The target is a GAF domain-containing protein from Pseudomonadota.

Target sequence: MSTLLCKVMAFQPQEGDFLMIAGVGWKPGYVGHARAGADLESPAGFAFQTRRAVISNHLQAEARFRTPRILADHNVKRAINVVLLVADEPYGVLEVDSPLDGRFTEADLAFMRPLPIS

Starting nanobody, numbered sequentially along the chain: QVQLQESGGGLVQAGGSLRLSCAVSGSISSFIILDWYRQAPGKQRELVASLIRGQPPEYADSVKGRFTITRDNAKNTVYLQMNSLKPEDTAVYYCHALRLSSSGRVPSEDYWGQGTQVTVSS

None of these binders has been made or tested, so every structure and binding effect is a computed prediction.

## Positions 105, 108 and 110

What happens with glycine in place of the binder's Arg105, phenylalanine in place of Ser108 and phenylalanine in place of Asp110?

Result: The candidate underperforms in silico, and the starting design remains the template. In this stretch of CDR3, Arg105 and Ser108 hydrogen-bond to target Gln49, while Ser108 and Asp110 engage target Arg51. Phenylalanine cannot supply those polar side-chain interactions, a possible reason no reliable pose emerges.

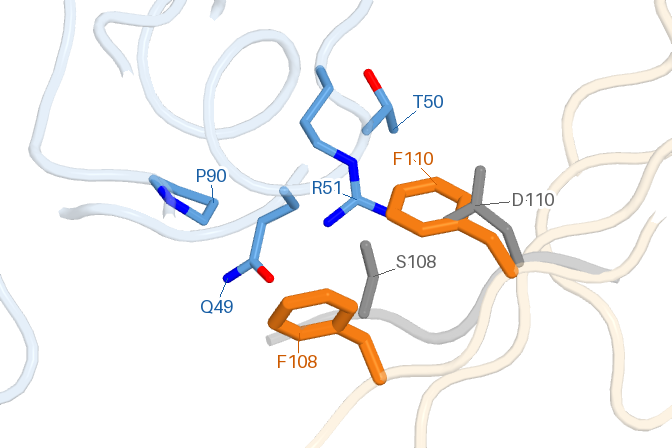
Phenylalanines at 108 and 110, laid onto the earlier pose near target Gln49 and Arg51, with old side chains gray, new ones orange and target residues blue. Each close-up shows one of several predicted models, with close polar atoms joined by dashes; a bond that most other predictions lack is treated as absent in the text.

## Positions 58, 98 and 105

How does the binder fare with serine in place of Glu58, arginine in place of Leu98 and serine in place of Arg105?

Result: It scores far below the template, and its placement is uncertain. Glu58 has no steady contact to lose, and Arg105 binds through its backbone. Leu98, however, rests against target Thr50, and a positive charge so near target Arg51 may be unwelcome.

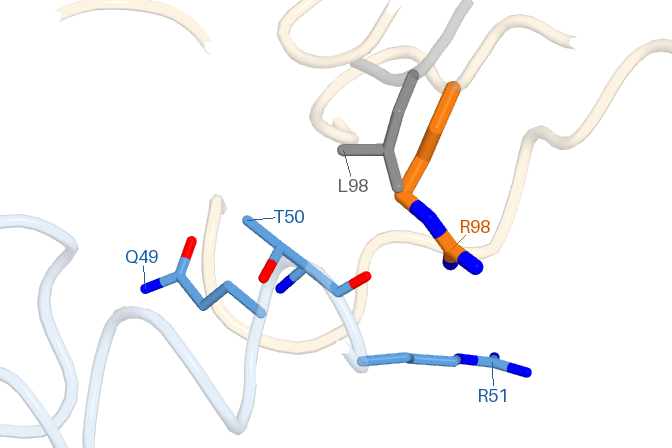
Arginine in place of Leu98, beside target Gln49, Thr50 and Arg51.

## Positions 33, 35 and 100

What about aspartate in place of Ile33, tyrosine in place of Asp35 and tyrosine in place of Leu100?

Result: Predicted binding is much worse, with no dependable pose. In the template's CDR1, Ile33 lies against target Thr50 and Arg52, and Asp35 forms a salt bridge with that arginine. Leu100 meets target Gln49. Moving the acid and adding bulky rings could disrupt both charge pairing and fit.

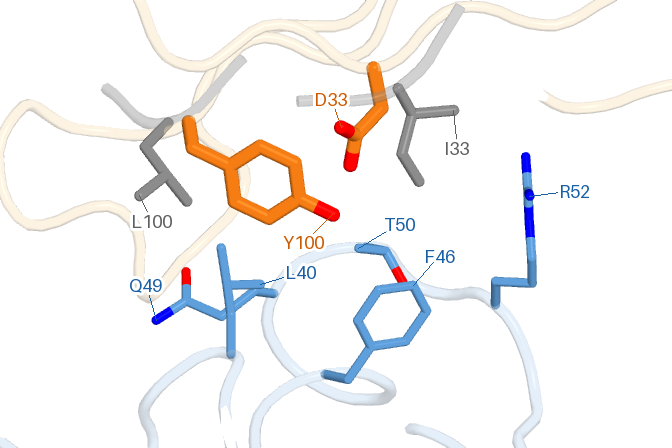
Tyr100 and Asp33, laid onto the earlier pose near target Leu40, Gln49, Thr50 and Arg52.

## Positions 106 and 108

What comes of arginine in place of Val106 and arginine in place of Ser108?

Result: This candidate outperforms the template in silico and replaces it. The pose shifts, and position 106 gives up its contacts with target Phe11, Phe48 and Gln49. Arg108 trades serine's hydrogen bonds for packing against target Arg51, despite their like charges, and the binder's Asp110 loses its salt bridge to that residue. These contacts do not explain the gain.

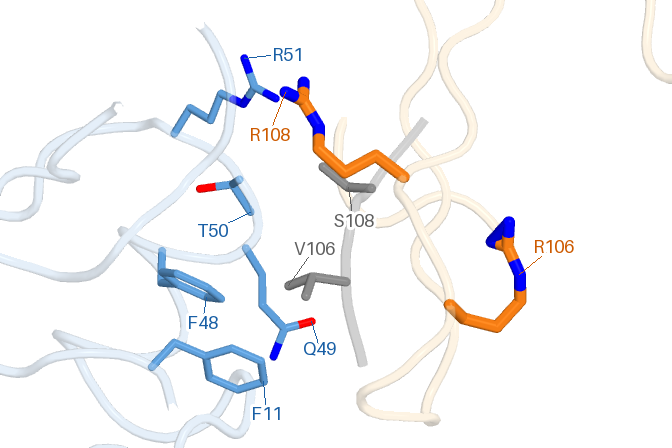
Arginines at 106 and 108, with target Phe11, Phe48, Gln49 and Arg51.

## Positions 35 and 101

How do glutamate in place of Asp35 and aspartate in place of Ser101 affect the binder?

Result: The pair scores far below the new template and cannot be placed reliably. Glutamate keeps the charge that pairs with target Arg52, but its extra carbon may spoil the geometry. Ser101 only grazes target Gln49, though a charge there could also carry a cost.

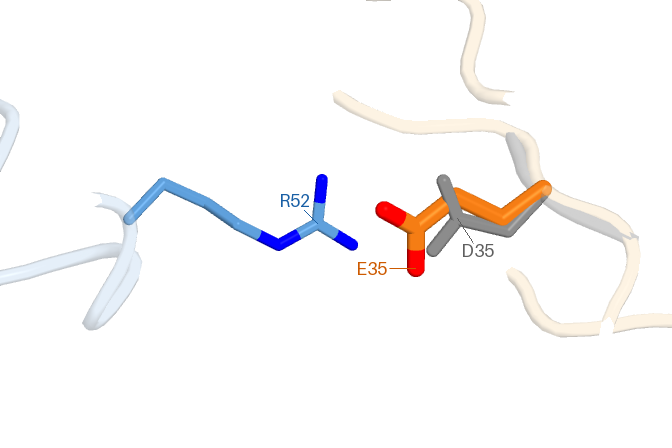
Glutamate in place of Asp35, laid onto the earlier pose beside target Arg52.

## Positions 33 and 50

What follows from glutamine in place of Ile33 and tryptophan in place of the binder's Ser50?

Result: The candidate is predicted to bind much worse, and its pose is unresolved. Ser50, in CDR2, hydrogen-bonds to target Arg52, where a large indole ring may not fit. Glutamine also makes the hydrophobic contact with target Thr50 more polar.

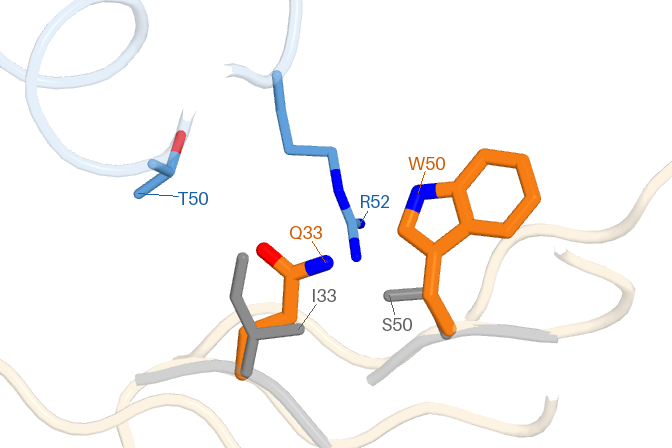
Gln33 and Trp50, laid onto the earlier pose near target Thr50 and Arg52.

## Positions 55, 106 and 108

What happens with leucine in place of Gln55, valine in place of Arg106 and proline in place of Arg108?

Result: It underperforms badly in silico, without a trustworthy pose. The template's Gln55 touches target Arg64 and its Arg108 touches target Arg51, while Arg106 has no steady partner. Leucine removes a polar group and proline constrains the loop, either of which could matter.

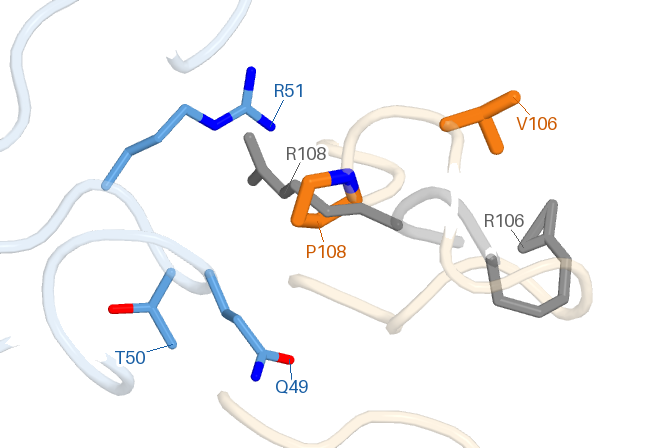
Pro108 and Val106, near target Gln49, Thr50 and Arg51.

## Positions 33 and 55

How does valine in place of Ile33 fare alongside leucine in place of Gln55?

Result: The score falls far below the template's, and the binding mode is unclear. Valine only trims a carbon from the side chain facing target Thr50 and Arg52. Leucine is the larger chemical change and may suit charged target Arg64 poorly, but neither substitution is tested alone.

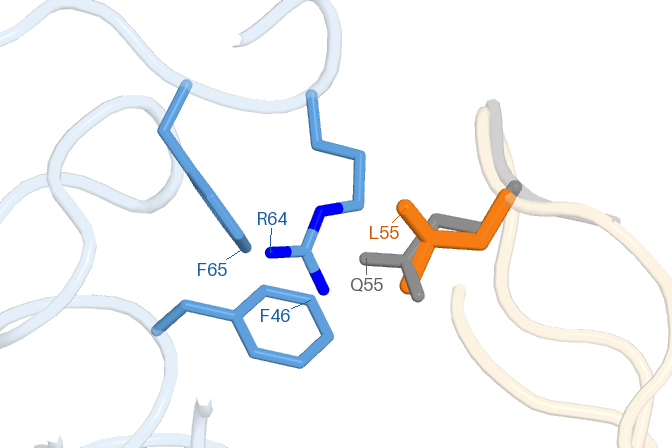
Leucine in place of Gln55, laid onto the earlier pose near target Phe46, Arg64 and Phe65.

## Positions 33 and 35

What about lysine in place of Ile33 with glutamate in place of Asp35?

Result: Binding is predicted to be far worse, and no convincing pose appears. Lysine brings a positive charge to a hydrophobic contact beside target Arg52, while glutamate lengthens that arginine's salt-bridge partner. Both plausibly disturb the same patch.

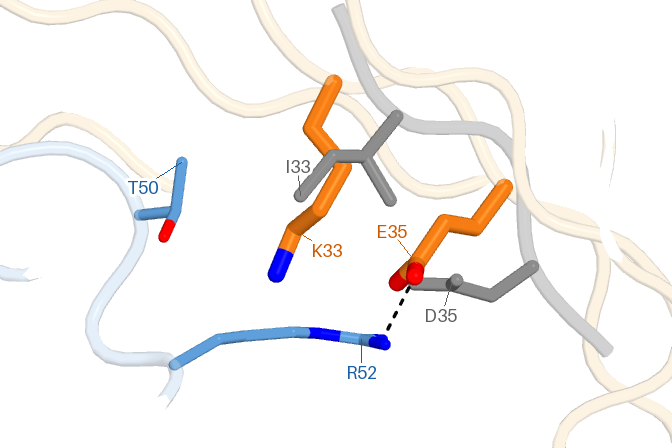
Lys33 and Glu35, beside target Thr50 and Arg52.

## Positions 54 and 104

What do proline in place of Gly54 and serine in place of Gly104 do?

Result: The candidate scores below the template. Position 54 loses a glancing contact with target Arg64, and position 104 has no steady partner before or after. The contacts explain little, although replacing glycines may restrict useful loop shapes.

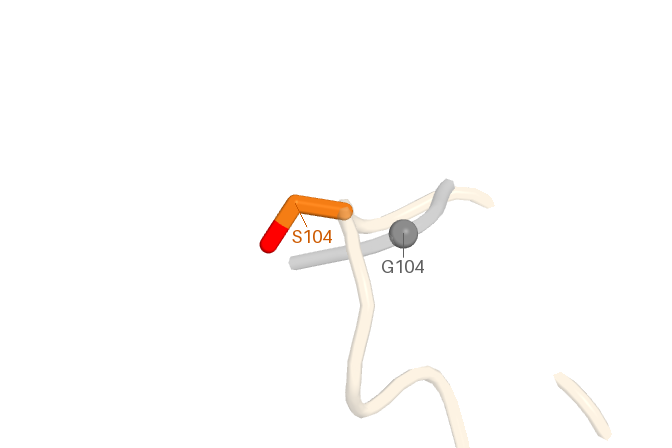
Serine in place of Gly104, with the old binder laid onto the new pose and no target residue close enough to draw.

## Positions 52, 54 and 100

How does the binder respond to threonine in place of Ile52, glutamate in place of Gly54 and glycine in place of Leu100?

Result: It underperforms by a wide margin in silico, with its position in doubt. The template's Ile52 sits against target Phe46, Leu100 against target Leu40 and Gln49, and Gly54 just brushes target Arg64. Shrinking both hydrophobic side chains probably sacrifices useful packing.

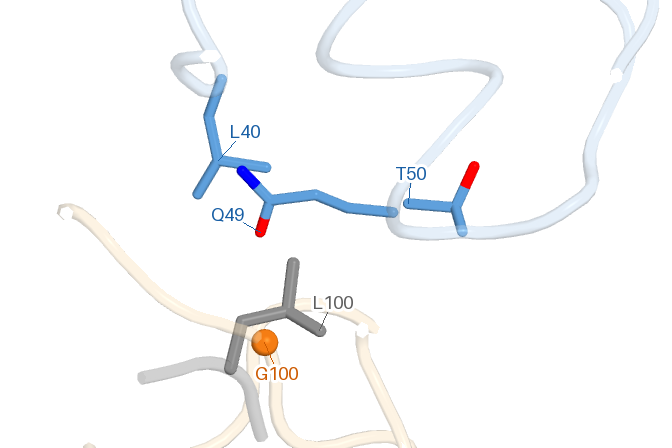
Glycine in place of Leu100, near target Leu40, Gln49 and Thr50.

## Positions 55, 58 and 108

What comes of leucine in place of Gln55, glycine in place of Glu58 and proline in place of Arg108?

Result: This combination scores far below the template and yields no reliable pose. Glu58 has no steady contact, but the residues meeting target Arg64 and Arg51 both change. Every candidate with Leu55 has fared poorly, which casts suspicion on it without isolating it.

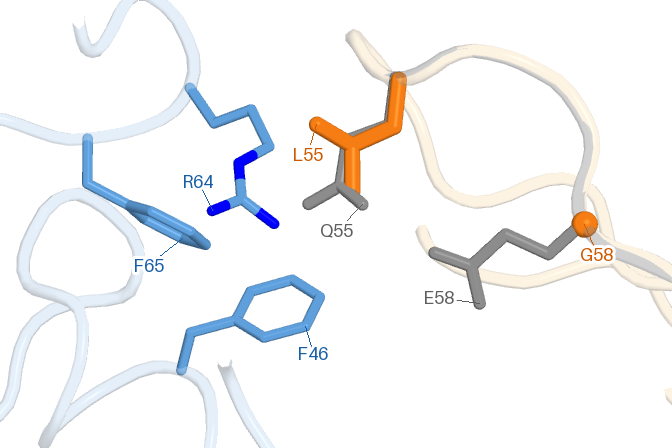
Leu55 and Gly58, laid onto the earlier pose near target Phe46, Arg64 and Phe65.

## Positions 33, 108 and 110

What happens with valine in place of Ile33, serine in place of Arg108 and glycine in place of Asp110?

Result: The candidate is predicted to bind far better and becomes the template. The restored Ser108 makes backbone hydrogen bonds with target Gln49 and Arg51 and also bonds to Gln49's backbone. Val33 keeps the contact with target Thr50 but not Arg52. Gly110 grazes target Arg51, replacing an aspartate that no longer had a steady partner.

The pose shifts too: the binder's Ile32 reaches target Gln49, Ile52 reaches target Thr50, and Gln55 moves from target Arg64 to Phe46. Relieving repulsion at target Arg51 and letting a small residue approach the backbone may help, but the three substitutions share the credit.

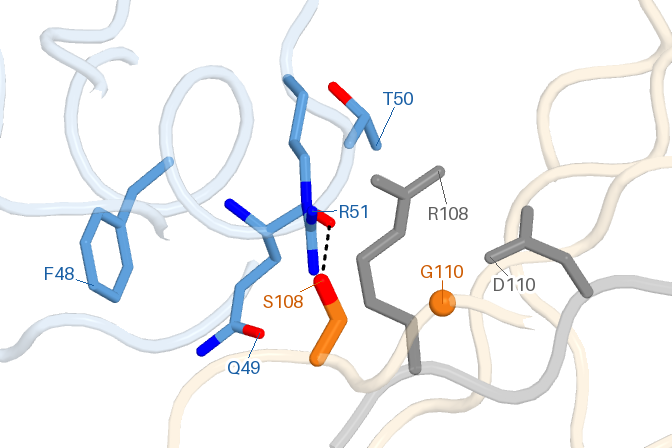
Ser108 and Gly110, beside target Phe48, Gln49, Thr50 and Arg51.

## Positions 104 and 110

How do glutamine in place of Gly104 and proline in place of Gly110 fare?

Result: The pair scores above the template and is carried forward. Where glycine only skimmed the surface, Gln104 lies against target Asp39 and Leu40 and hydrogen-bonds to Leu40's backbone. Nearby, the binder's Arg105 gains contact with target Gly16, and Pro107 with target Pro90. Glutamine's reach and amide offer a likely explanation, though Pro110, still only grazing target Arg51, may help by stiffening the loop.

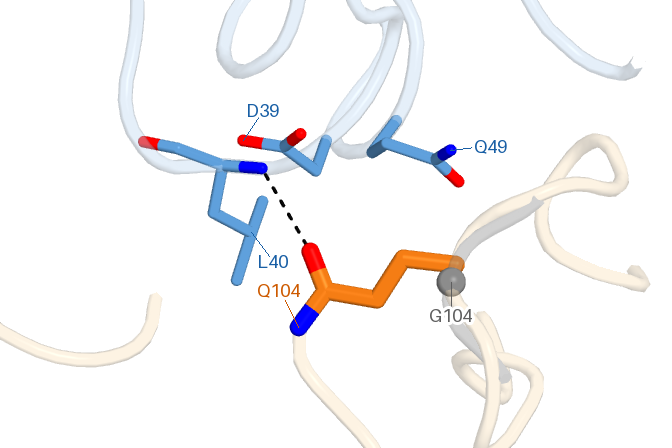
Glutamine in place of Gly104, with target Asp39, Leu40 and Gln49.

## Positions 35, 50 and 107

What about glutamate in place of Asp35, leucine in place of Ser50 and phenylalanine in place of Pro107?

Result: Predicted binding is much worse, and the pose becomes uncertain. Both polar partners of target Arg52 change, and leucine cannot reproduce serine's hydrogen bond. Pro107 nestles among target Phe11, Phe48 and Pro90, where phenylalanine may be too large.

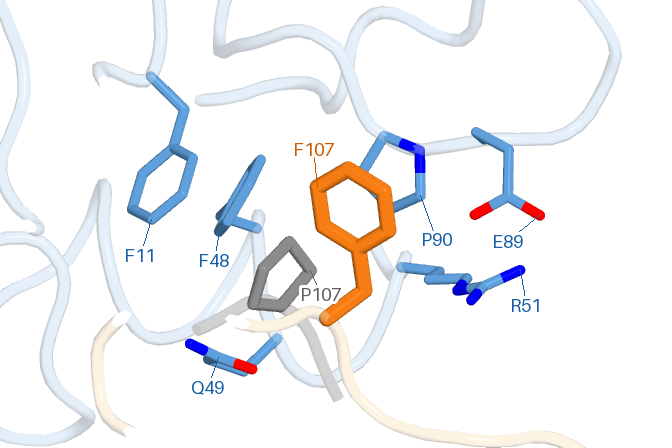
Phenylalanine in place of Pro107, near target Phe11, Phe48 and Pro90.

## Positions 105 and 107

What follows from tyrosine in place of Arg105 and threonine in place of Pro107?

Result: The candidate greatly underperforms in silico. Arg105 hydrogen-bonds to the backbone of target Glu15 and rests on Gly16, whereas tyrosine only brushes that region. Thr107 retains target Phe48 but loses Phe11 and Pro90. The unchanged Gln104 also loses its hold on target Asp39 and Leu40, suggesting that these loop contacts depend on one another.

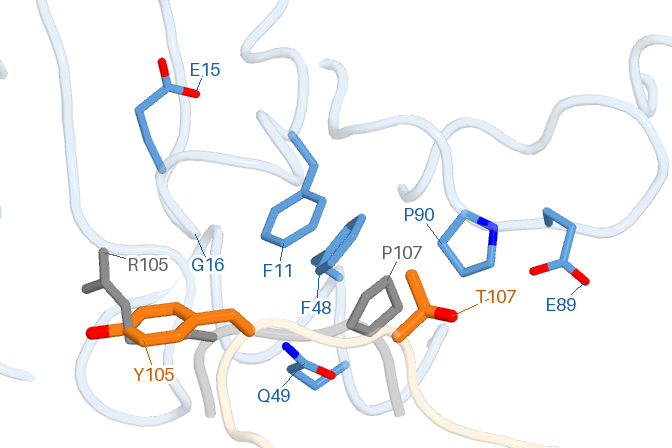
Thr107 and Tyr105, with target Phe11, Glu15, Gly16, Phe48 and Pro90.

## Positions 104, 106 and 107

What happens with glycine in place of Gln104, valine in place of Arg106 and serine in place of Pro107?

Result: It scores far below the template. Gly104 loses the contacts with target Asp39 and Leu40. Val106 lacks the backbone hydrogen bond that Arg106 now makes to target Gln49, and Ser107 keeps only target Phe48. The binder's Arg105 also leaves target Gly16, consistent with a broadly loosened CDR3.

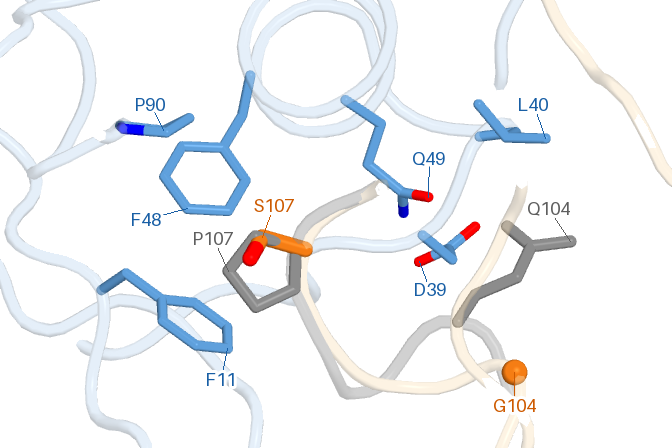
Ser107 and Gly104, with target Phe11, Asp39, Leu40, Phe48 and Pro90.

## What the target wants

The best design overall carries Val33, Gln104, Arg106 and Pro110. It is predicted to bind far better than the starting nanobody, with a confidently modelled interface.

Final sequence: QVQLQESGGGLVQAGGSLRLSCAVSGSISSFIVLDWYRQAPGKQRELVASLIRGQPPEYADSVKGRFTITRDNAKNTVYLQMNSLKPEDTAVYYCHALRLSSSQRRPSEPYWGQGTQVTVSS

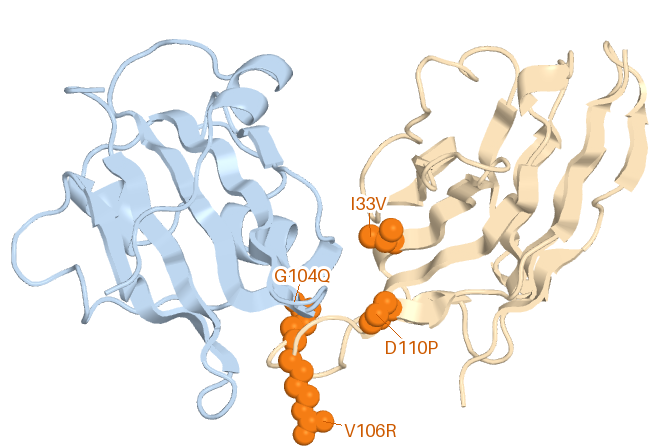
The final complex, with the target pale blue, the binder pale orange and side chains that differ from the start as orange spheres.

The predictions favor a binder built around target residues Gln49 to Arg52. Target Arg52 takes short polar partners, the binder's Asp35 and Ser50. Aliphatic side chains at binder positions 32, 33, 52, 98 and 100 cover target Leu40, Phe46, Gln49 and Thr50, with Gln55 also meeting Phe46.

In CDR3, the favored arrangement has Gln104 reaching the backbone of target Leu40, Arg105 reaching that of Glu15, and compact Pro107 against target Phe11, Phe48 and Pro90. The backbone of Arg106 and the small Ser108 hydrogen-bond to target Gln49. A salt bridge from position 110 to target Arg51 appears dispensable.

Since substitutions always come in groups, the cautions are inferences. The predictions argue against lengthening Asp35, enlarging Ser50, putting polar or charged residues at 33, using leucine at 55, shrinking Ile52 or Leu100, and replacing Pro107.